# Reading side-chain substitutions in a minibinder for a Jenstvirus PSP1 domain

A site that mixes exposed hydrocarbon with charged groups poses an awkward chemical problem: a binder has to shield the greasy parts from water without stranding the polar ones. The target here was the PSP1 C-terminal domain-containing protein of Jenstvirus jenst, and the binder was a 78-residue miniprotein. Every structure and every effect on binding below came from computational prediction, and none was measured.

Target sequence: MVNYIIGVKFDDCSYSKEYDFKYECEVIDIGIGDKVVVETRHGLQIATVKTVIRLAIGETYERATAWVIQKIDMTTHNRRKFREKEAKKLKARLEERRQQLEDSIVYNMLAQSDPEFAKLLSDYTRLVNS

Starting binder: MSVIDFMRENLKKFLKKKKKAKKEGKLDELKFKKKGKVDGGEIATIFYNPKKNELEGVLRDKNGKEKSTYTLELEKEQ

In silico complex, binder last:
């Protein structure tokens, strides 16, 4: 087991104070930027990791008296949020393209059932693309 | 000043120097070593180990005997 000092901040303000917590593990699974649950006098709180310091064997740091409990695994949540954001973007693009193509679809359907309309559409298309 | 406080303070200085070296394309030349007195008359040293991409700290007592070693994780920059 390896002992670490984990420095955290409780909000995203760069001016906020950084607090030190103890952590023990065999292989470090907490990195800078991760969200962790920490033990405080006000109960369990969520904080963001800013500093990770590995201690020598048997060493302690008397200013850190409480513990990091667990890293919060944000992978599934982040993947879901990304998927939702991309789906909204794709839906907006589909709707925009649908509106652009609506008249063309109607014209093509009419041209399939009415030879006179088909000829007019063909003549117009050639004229515009010349 | 505790040994941990010394390490944190110099980590901040190192990160500024690393950012500058990255902008100049000189990361391969990056060097960093600091020494300072900490609580109890003990001497702390911190230096950059480019092979491991880590900061390493050493605490020595009043007689120069090594008491403790430390490793500080570095985040990769984008």
């Amino acid at each position: 087991m390896v002992n670490y000092i984990i420095g955290v901040k409780f909000d995203d303000c760069s001016y906020s104070k950084e607090y030190d917590f103890k952590y023990e593990c065999e292989v470090i699974d907490i990195g800078i930027g991760d969200k962790v649950v920490v033990e405080t006098r006000h109960g369990l709180q969520i904080a963001t990791v800013k500093t990770v310091i590995r201690l020598a064997i048997g060493e302690t740091y008397e200013r850190a008296t409480a513990w990091v409990i667990q890293k919060i695994d944000m992978t599934t949540h982040n993947r879901r949020k990304f998927r939702e954001k991309e789906a909204k973007k794709l839906k907006a693009r589909l709707e925009e393209r649908r509106q652009q193509l609506e008249d063309s679809i109607v014209y093509n359907m009419l041209a399939q059932s009415d030879p006179e309309f088909a000829k007019l559409l063909s003549d117009y298309t050639r004229l515009v693309n010349s | 000043m505790s040994v941990i406080d010394f390490m944190r303070e110099n980590l901040k200085k190192f990160l500024k120097k690393k950012k500058k070296a990255k902008k100049e394309g000189k990361l391969d030349e990056l060097k960093f070593k600091k020494k300072g007195k900490v609580d109890g008359g003990e001497i702390a040293t911190i230096f950059y180990n480019p092979k491991k991409n880590e900061l390493e700290g050493v605490l020595r007592d009043k007689n120069g005997k090594e008491k403790s070693t430390y490793t500080l994780e570095l985040e990769k920059e984008q």

The starting binder, which had no reliable predicted placement on the target, served as the first running best.

## Design 1: Arg8Tyr + Tyr70Lys

Binder Arg8 sat in the first helix and Tyr70 in the fourth strand, neither with contacts that could be trusted. The predicted consequence of Arg8Tyr + Tyr70Lys was weakened binding. The variant also lacked a credible pose, so contacts offered no explanation, and it was dropped.

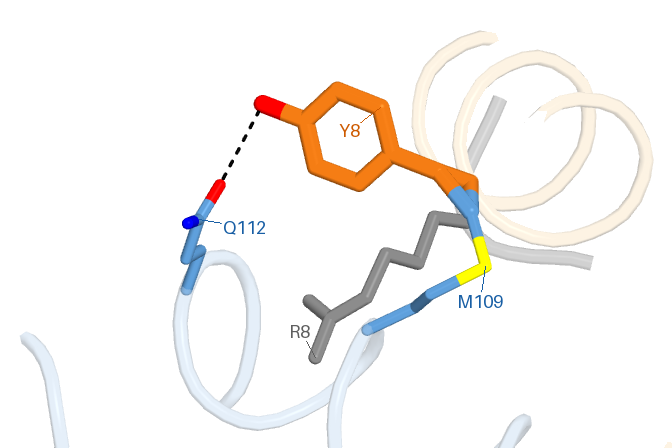
Arg8Tyr near target Met109 and Gln112, with the old binder laid onto the new pose; old side chains are gray, new ones orange and target residues blue. Dashes in these pictures mark polar contacts in a single prediction; some don't hold up in repeat predictions, and the text doesn't count them.

## Design 2: Tyr70Phe + Thr71Ala

These neighbors on the binder's fourth strand likewise had no dependable contacts. The variant's binding was assessed by the model as stronger than that of the running best, which it replaced.

A defined pose appeared. Phe70 rested on target Leu55, while Ala71 lay against target Arg54 and formed a backbone-to-backbone hydrogen bond with it. This suggested pairing between binder and target strands, though neither substitution could be credited alone.

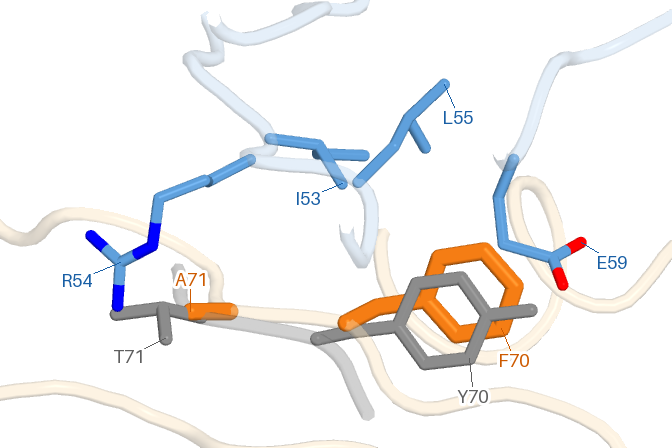
Tyr70Phe + Thr71Ala beside target Ile53, Arg54, Leu55 and Glu59.

## Design 3: Ile4Phe + Ala71Ile

Binder Ile4, in the first helix, touched target Ile53 and Tyr61, and Ala71 held the backbone bond to target Arg54. The variant was predicted to lose affinity and was discarded. Its placement became uncertain. Added bulk may have crowded either the helix or the paired strand.

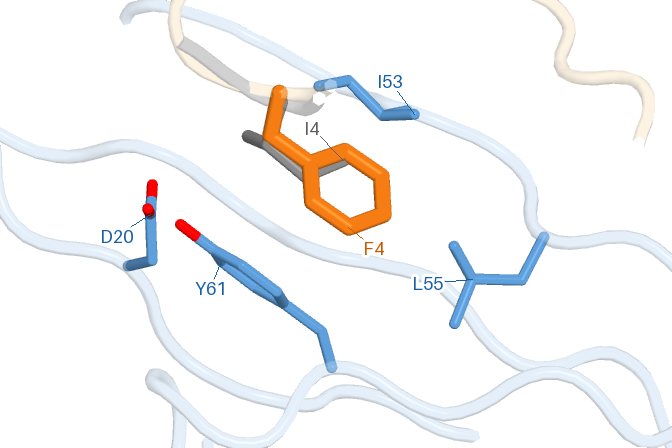
Ile4Phe among target Asp20, Ile53, Leu55 and Tyr61.

## Design 4: Arg8His + Asp39Tyr

Binder Arg8 formed salt bridges with target Glu18 and Asp20 and a hydrogen bond to target Thr51, whereas Asp39, in a binder loop, had no lasting contact. With these substitutions, binding was expected to be poorer, and they were not kept. No trustworthy pose remained. Histidine, shorter and mostly neutral, plausibly served the acidic patch badly, but Asp39Tyr could also have contributed.

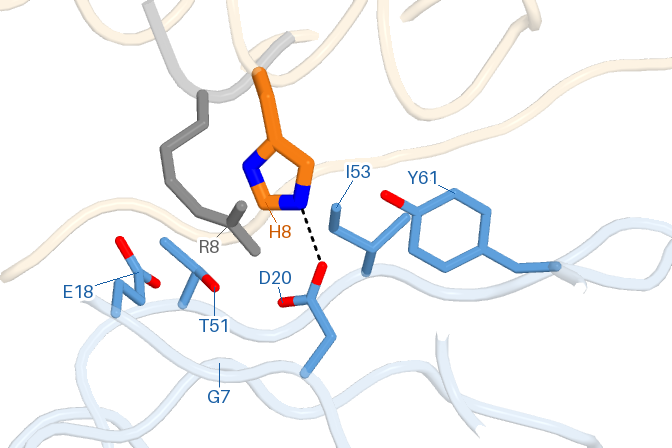
Arg8His with target Glu18, Asp20, Thr51, Ile53 and Tyr61.

## Design 5: Arg8Lys + Lys67Leu

Binder Arg8 again started from its contacts with target Glu18, Asp20 and Thr51, while Lys67, on the fourth strand, only grazed target Glu59. The variant's predicted affinity increased, making it the running best.

Lys8 retained the salt bridges and leaned on target Thr51 without the hydrogen bond. Leu67 still just brushed target Glu59. Keeping a positive charge beside the acids made chemical sense, but such similar contacts did not explain the gain.

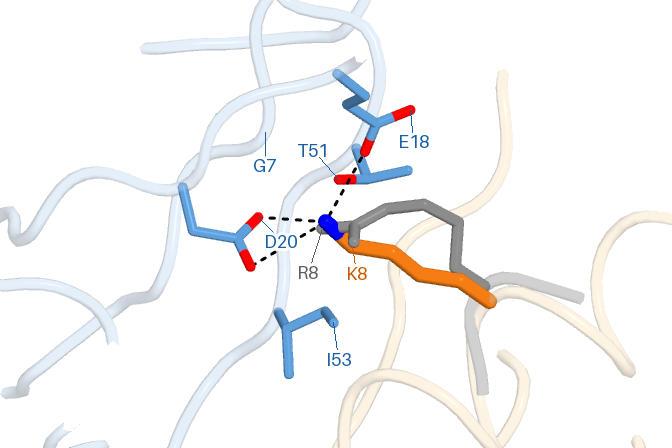
Arg8Lys with target Glu18, Asp20, Thr51 and Ile53.

## Design 6: Ile4Glu

Binder Ile4 was nestled against target Ile53 and Tyr61. The computed consequence of Ile4Glu was greatly weakened binding, and isoleucine stayed. The model could no longer place the binder reliably. A carboxylate is costly to strip of water, and this largely hydrophobic patch probably offered little in return.

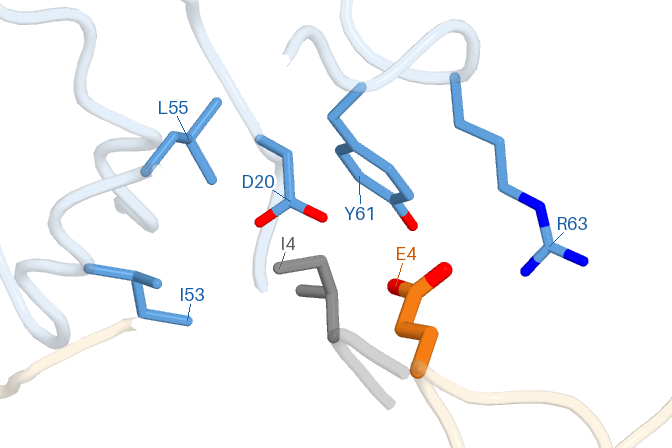
Ile4Glu laid onto the earlier design's pose, near target Asp20, Ile53, Leu55, Tyr61 and Arg63.

## Design 7: Phe70Tyr

Binder Phe70 lay across target Ile53 and Leu55, and this substitution restored the starting residue. The variant's modelled binding was stronger than that of the running best, so it was carried forward.

Tyr70 kept only the contact with target Leu55, and binder Ser68 gained a hydrogen bond to target Glu59. A polar tip may have suited this border between hydrocarbon and charge. The result also hinted that Thr71Ala had been the useful half of design 2.

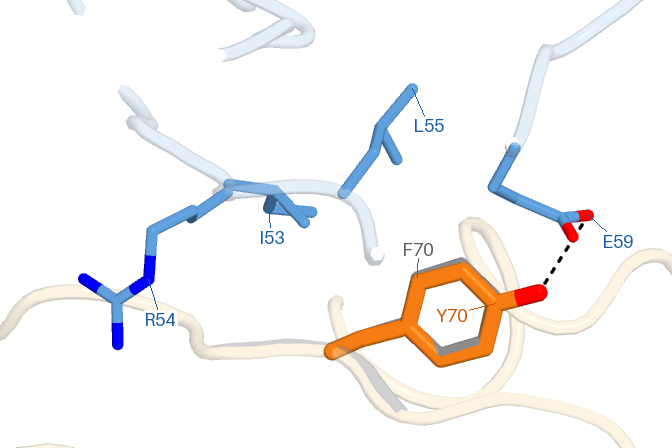
Phe70Tyr beside target Ile53, Arg54, Leu55 and Glu59.

## Design 8: Glu73Ile

Binder Glu73, farther along the fourth strand, touched target Val52 and shared a backbone hydrogen bond with it. The Glu73Ile variant was predicted to gain affinity and became the running best.

Ile73 made the same contacts, so the difference probably lay in their quality. Isoleucine favors strand geometry and gives a valine a more hydrophobic neighbor than glutamate does.

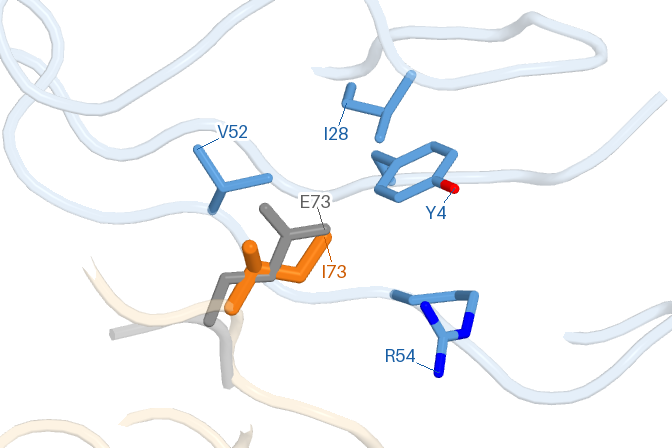
Glu73Ile with target Tyr4, Ile28, Val52 and Arg54.

## Design 9: Tyr70Arg + Leu72Val

By now binder Tyr70 rested on target Leu55 and hydrogen-bonded to target Glu59, while Leu72 touched target Ile53. With both substitutions made, binding was expected to be better, and the pair was adopted.

Arg70 still covered target Leu55 and now formed a salt bridge with Glu59, and Val72 stayed on target Ile53. The helix contacts changed too: binder Ile4 reached target Leu55 and Glu59, binder Asp5 replaced Ser2 in hydrogen bonding to target Tyr61, and binder Lys8 let go of target Glu18. Arginine's hydrocarbon stem and charged tip seemed well matched to the spot, although its share of the gain was not isolated.

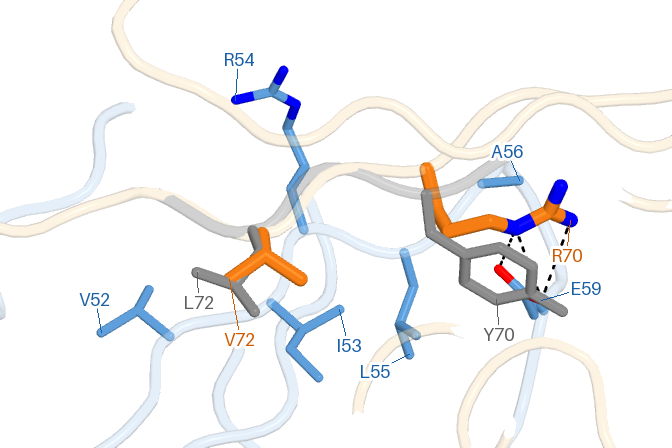
Tyr70Arg + Leu72Val along target Val52, Ile53, Arg54, Leu55, Ala56 and Glu59.

## Design 10: Arg70Ile + Val72Asn

Binder Arg70 spanned target Leu55 and Glu59, and Val72 sat on target Ile53. The variant's computed affinity decreased, so it was set aside.

Ile70 kept target Leu55 but could not form the salt bridge. Asn72 put a polar amide against target Ile53, which binder Ile4 no longer touched. Either the missing charge pair or the poorer hydrophobic match could have been responsible.

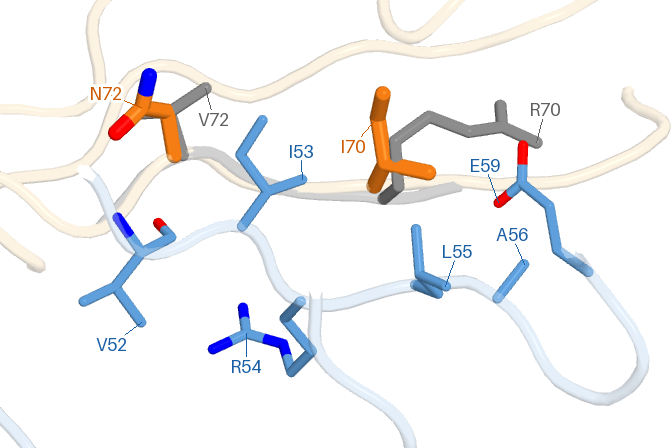
Arg70Ile + Val72Asn along target Val52, Ile53, Arg54, Leu55, Ala56 and Glu59.

## Design 11: Val72Ala

Binder Val72 supplied a contact with target Ile53. The predicted consequence of trimming it to alanine was preserved binding, and the running best stood. Ala72 only skimmed target Val52 and Ile53, while binder Leu11 gained a contact with target Thr51. Close packing from position 72 therefore looked dispensable.

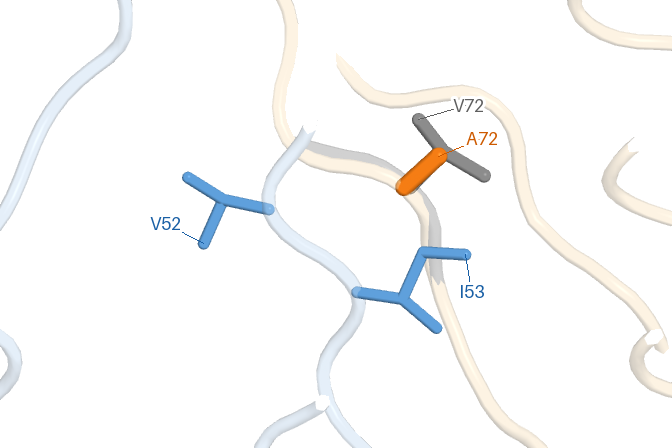
Val72Ala next to target Val52 and Ile53.

## Design 12: Ile4Val + Lys8Ile

Binder Ile4 touched target Ile53, Leu55, Glu59 and Tyr61, while Lys8 paired with target Asp20 and lay on Ile53. The variant's modelled binding was on par with that of the running best, which was retained.

Val4 reached only target Tyr61, and Ile8 covered target Ile53 and Tyr61. Hydrophobic contact from position 8 may have offset the smaller residue at 4 and the missing salt bridge.

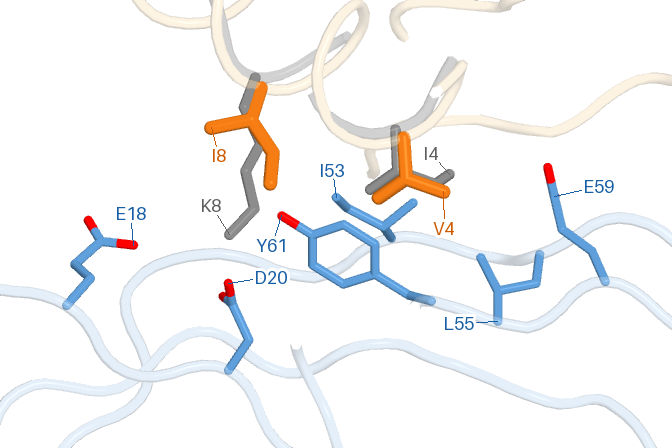
Ile4Val + Lys8Ile with target Glu18, Asp20, Ile53, Leu55, Glu59 and Tyr61.

## Design 13: Glu54Asp + Ser68Leu

Binder Glu54, on the third strand, formed a salt bridge with target Arg54, and Ser68, on the fourth, lightly touched target Ala56. The variant was predicted to lose a great deal of affinity and was rejected. It had no dependable pose. The shorter acid may have fallen short of the arginine, or leucine may have crowded the target loop.

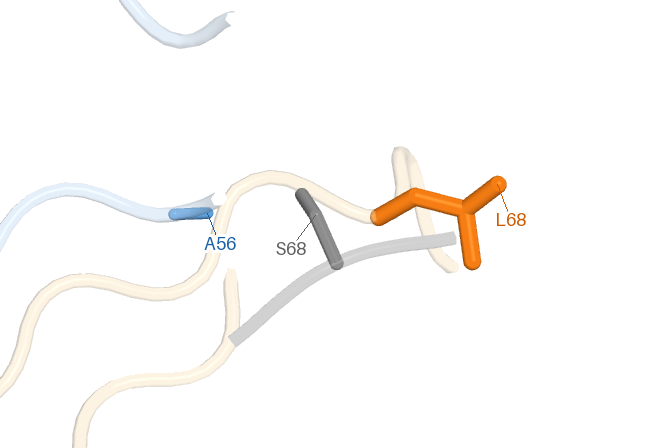
Ser68Leu next to target Ala56.

## Design 14: Asp5Ala + Glu75Ile

Binder Asp5, in the helix, lay against target Tyr61 and hydrogen-bonded to it, while Glu75, just past the fourth strand, touched target Ile32. With these substitutions, binding was expected to be far poorer, and neither was kept.

Ala5 hardly reached target Tyr61, Ile75 had no steady partner, and the pose shifted. The backbone bond to target Arg54 passed from binder Ala71 to Val72, and binder Arg70 left target Leu55. One or both acids may have helped hold the strands in register.

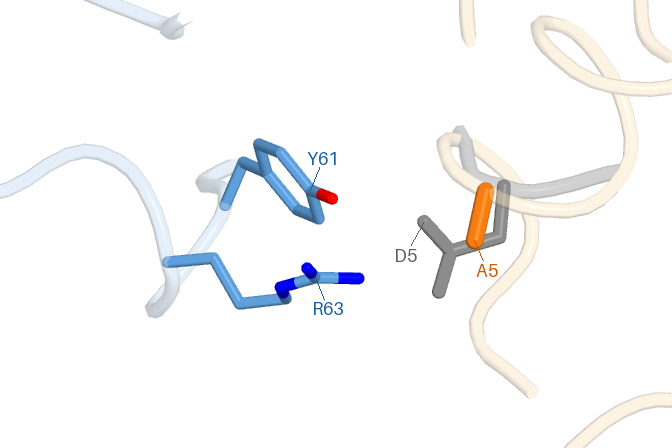
Asp5Ala near target Tyr61 and Arg63.

## Design 15: Ala71Leu

Binder Ala71 contributed its backbone hydrogen bond to target Arg54. The Ala71Leu variant's predicted affinity was maintained, and alanine stayed in the running best.

Leu71 kept that bond and added side-chain contact with the arginine, but binder Glu54 lost its salt bridge and binder Val72 left target Ile53. These changes may have cancelled. Bulk alone was evidently tolerable at 71, and the Glu54 salt bridge looked nonessential.

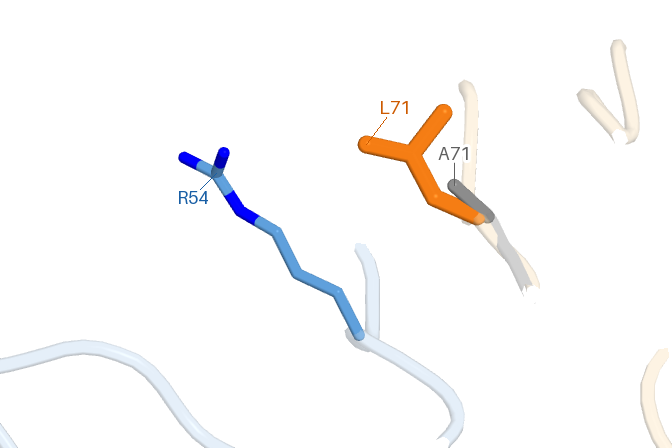
Ala71Leu against target Arg54.

## Design 16: Ala71Gln + Glu75Val

Binder Ala71 was backbone-bonded to target Arg54, and Glu75 rested on target Ile32. The computed consequence of this pair was sharply weakened binding, so it was dropped.

Gln71 lost the backbone bond, Val75 scarcely met target Ile32, and binder Val72 came off target Ile53. Binder Lys8 regained its salt bridge with target Glu18, but the strand pairing seemed to have loosened. As in design 14, replacing Glu75 was a suspect, though never tested alone.

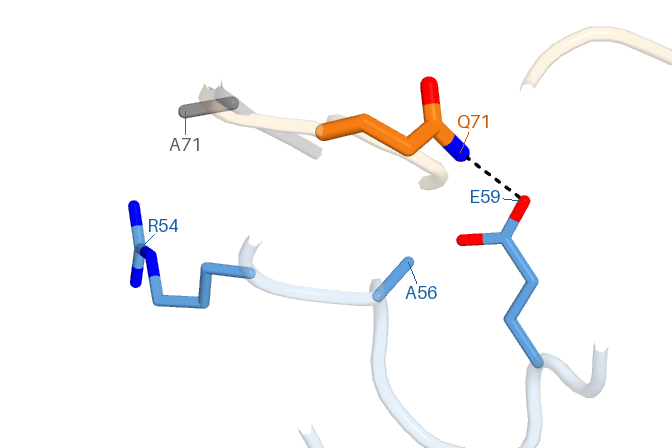
Ala71Gln with target Arg54, Ala56 and Glu59.

## Design 17: Thr69Met

Binder Thr69, on the fourth strand, made only glancing contact with target Leu55 and Ala56. The variant's modelled binding matched that of the running best, which stayed in place. Met69 was just as peripheral, suggesting that the longer side chain found nothing useful to cover.

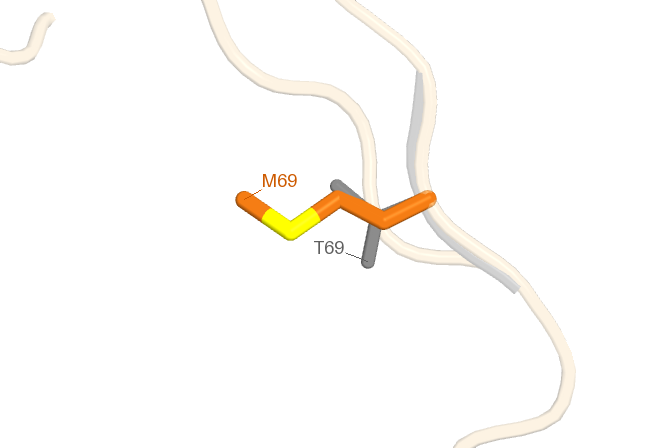
Thr69Met, with no target residue close enough to be drawn.

## Design 18: Ile4Tyr + Lys8Phe

Binder Ile4 touched target Ile53, Leu55, Glu59 and Tyr61, and Lys8 engaged target Asp20 and Ile53. This doubly aromatic variant was predicted to lose much affinity and was not carried forward.

Tyr4 left target Ile53 but hydrogen-bonded to target Glu59 and the backbone of Ala56, while Phe8 lay on target Ile53 and Tyr61. Meanwhile, binder Asp5 lost target Tyr61 and binder Val72 lost target Ile53. Since design 12 had tolerated losing the charge at 8, the likelier problem was that the rings disturbed how the helix sat.

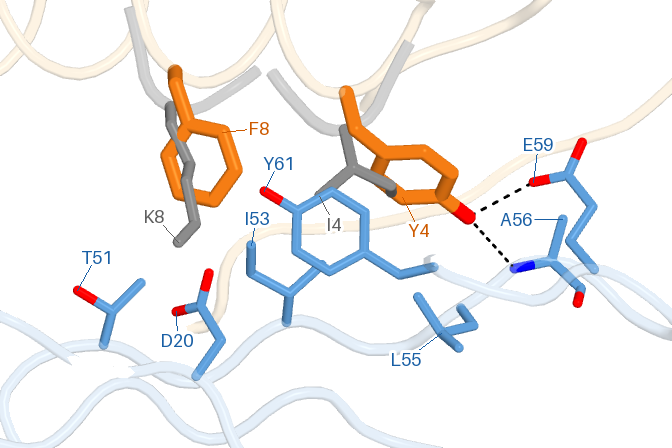
Ile4Tyr + Lys8Phe among target Asp20, Thr51, Ile53, Leu55, Ala56, Glu59 and Tyr61.

## Design 19: Ser68Phe

Binder Ser68 just brushed target Ala56. With phenylalanine there, binding was expected to be much poorer, and serine stayed.

Phe68 pressed on target Ala56 and Glu59, but binder Ile4 lost target Leu55 and Glu59, and binder Asp5 lost its hydrogen bond to target Tyr61. The ring seemed to gain its contacts at the helix's expense, which also cast suspicion on Ser68Leu in design 13.

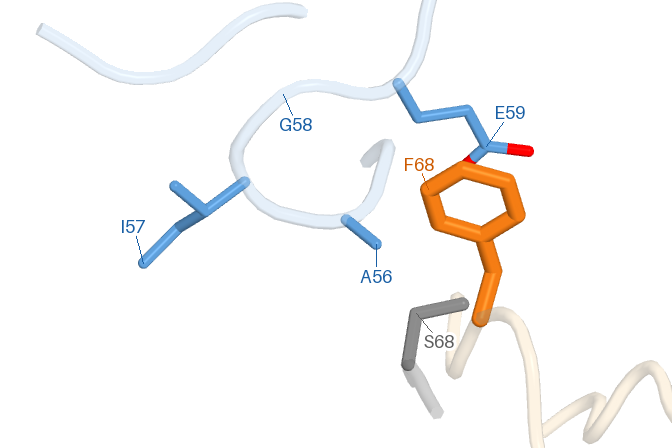
Ser68Phe beside target Ala56, Ile57, Gly58 and Glu59.

## What this target asks of a binder

The best overall was design 9, carrying Arg8Lys + Lys67Leu + Tyr70Arg + Thr71Ala + Leu72Val + Glu73Ile. Its predicted binding was far better than the starting binder's, and its interface was modelled with confidence.

Final binder: MSVIDFMKENLKKFLKKKKKAKKEGKLDELKFKKKGKVDGGEIATIFYNPKKNELEGVLRDKNGKELSTRAVILEKEQ

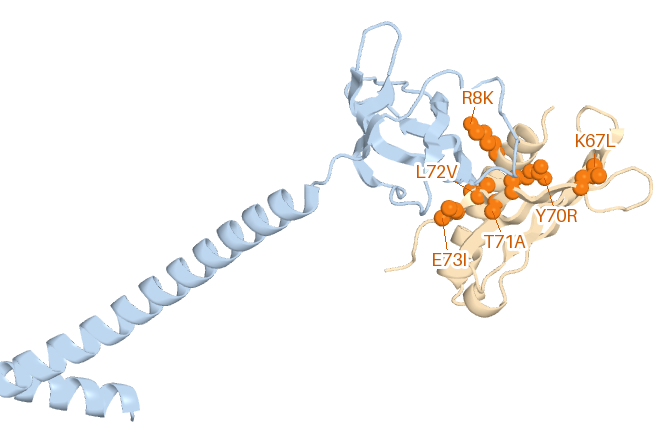
The final complex, with the target pale blue, the binder pale orange and side chains that differ from the start as orange spheres.

The predictions favored a binder strand paired with the target's, through backbone bonds from binder positions 71 and 73 to target Arg54 and Val52. Alanine or leucine suited 71, and isoleucine beat glutamate at 73. Valine or alanine served at 72, and the best design had arginine at 70, covering target Leu55 while reaching Glu59.

On the helix, they favored a modest aliphatic residue at binder position 4, facing the patch around target Ile53 and Tyr61. Lysine at 8 paired with target Asp20, although isoleucine did as well alongside Val4. Binder Asp5, on target Tyr61, and Glu75, on target Ile32, looked worth keeping, on evidence from paired substitutions only.

The clearest things to avoid were a negative charge at binder position 4 and a bulky residue at 68. Aromatic rings at 4 or 8 also fared badly, though always in combination with another change. New contacts tended to bring no predicted benefit when they displaced those already holding the helix and strand.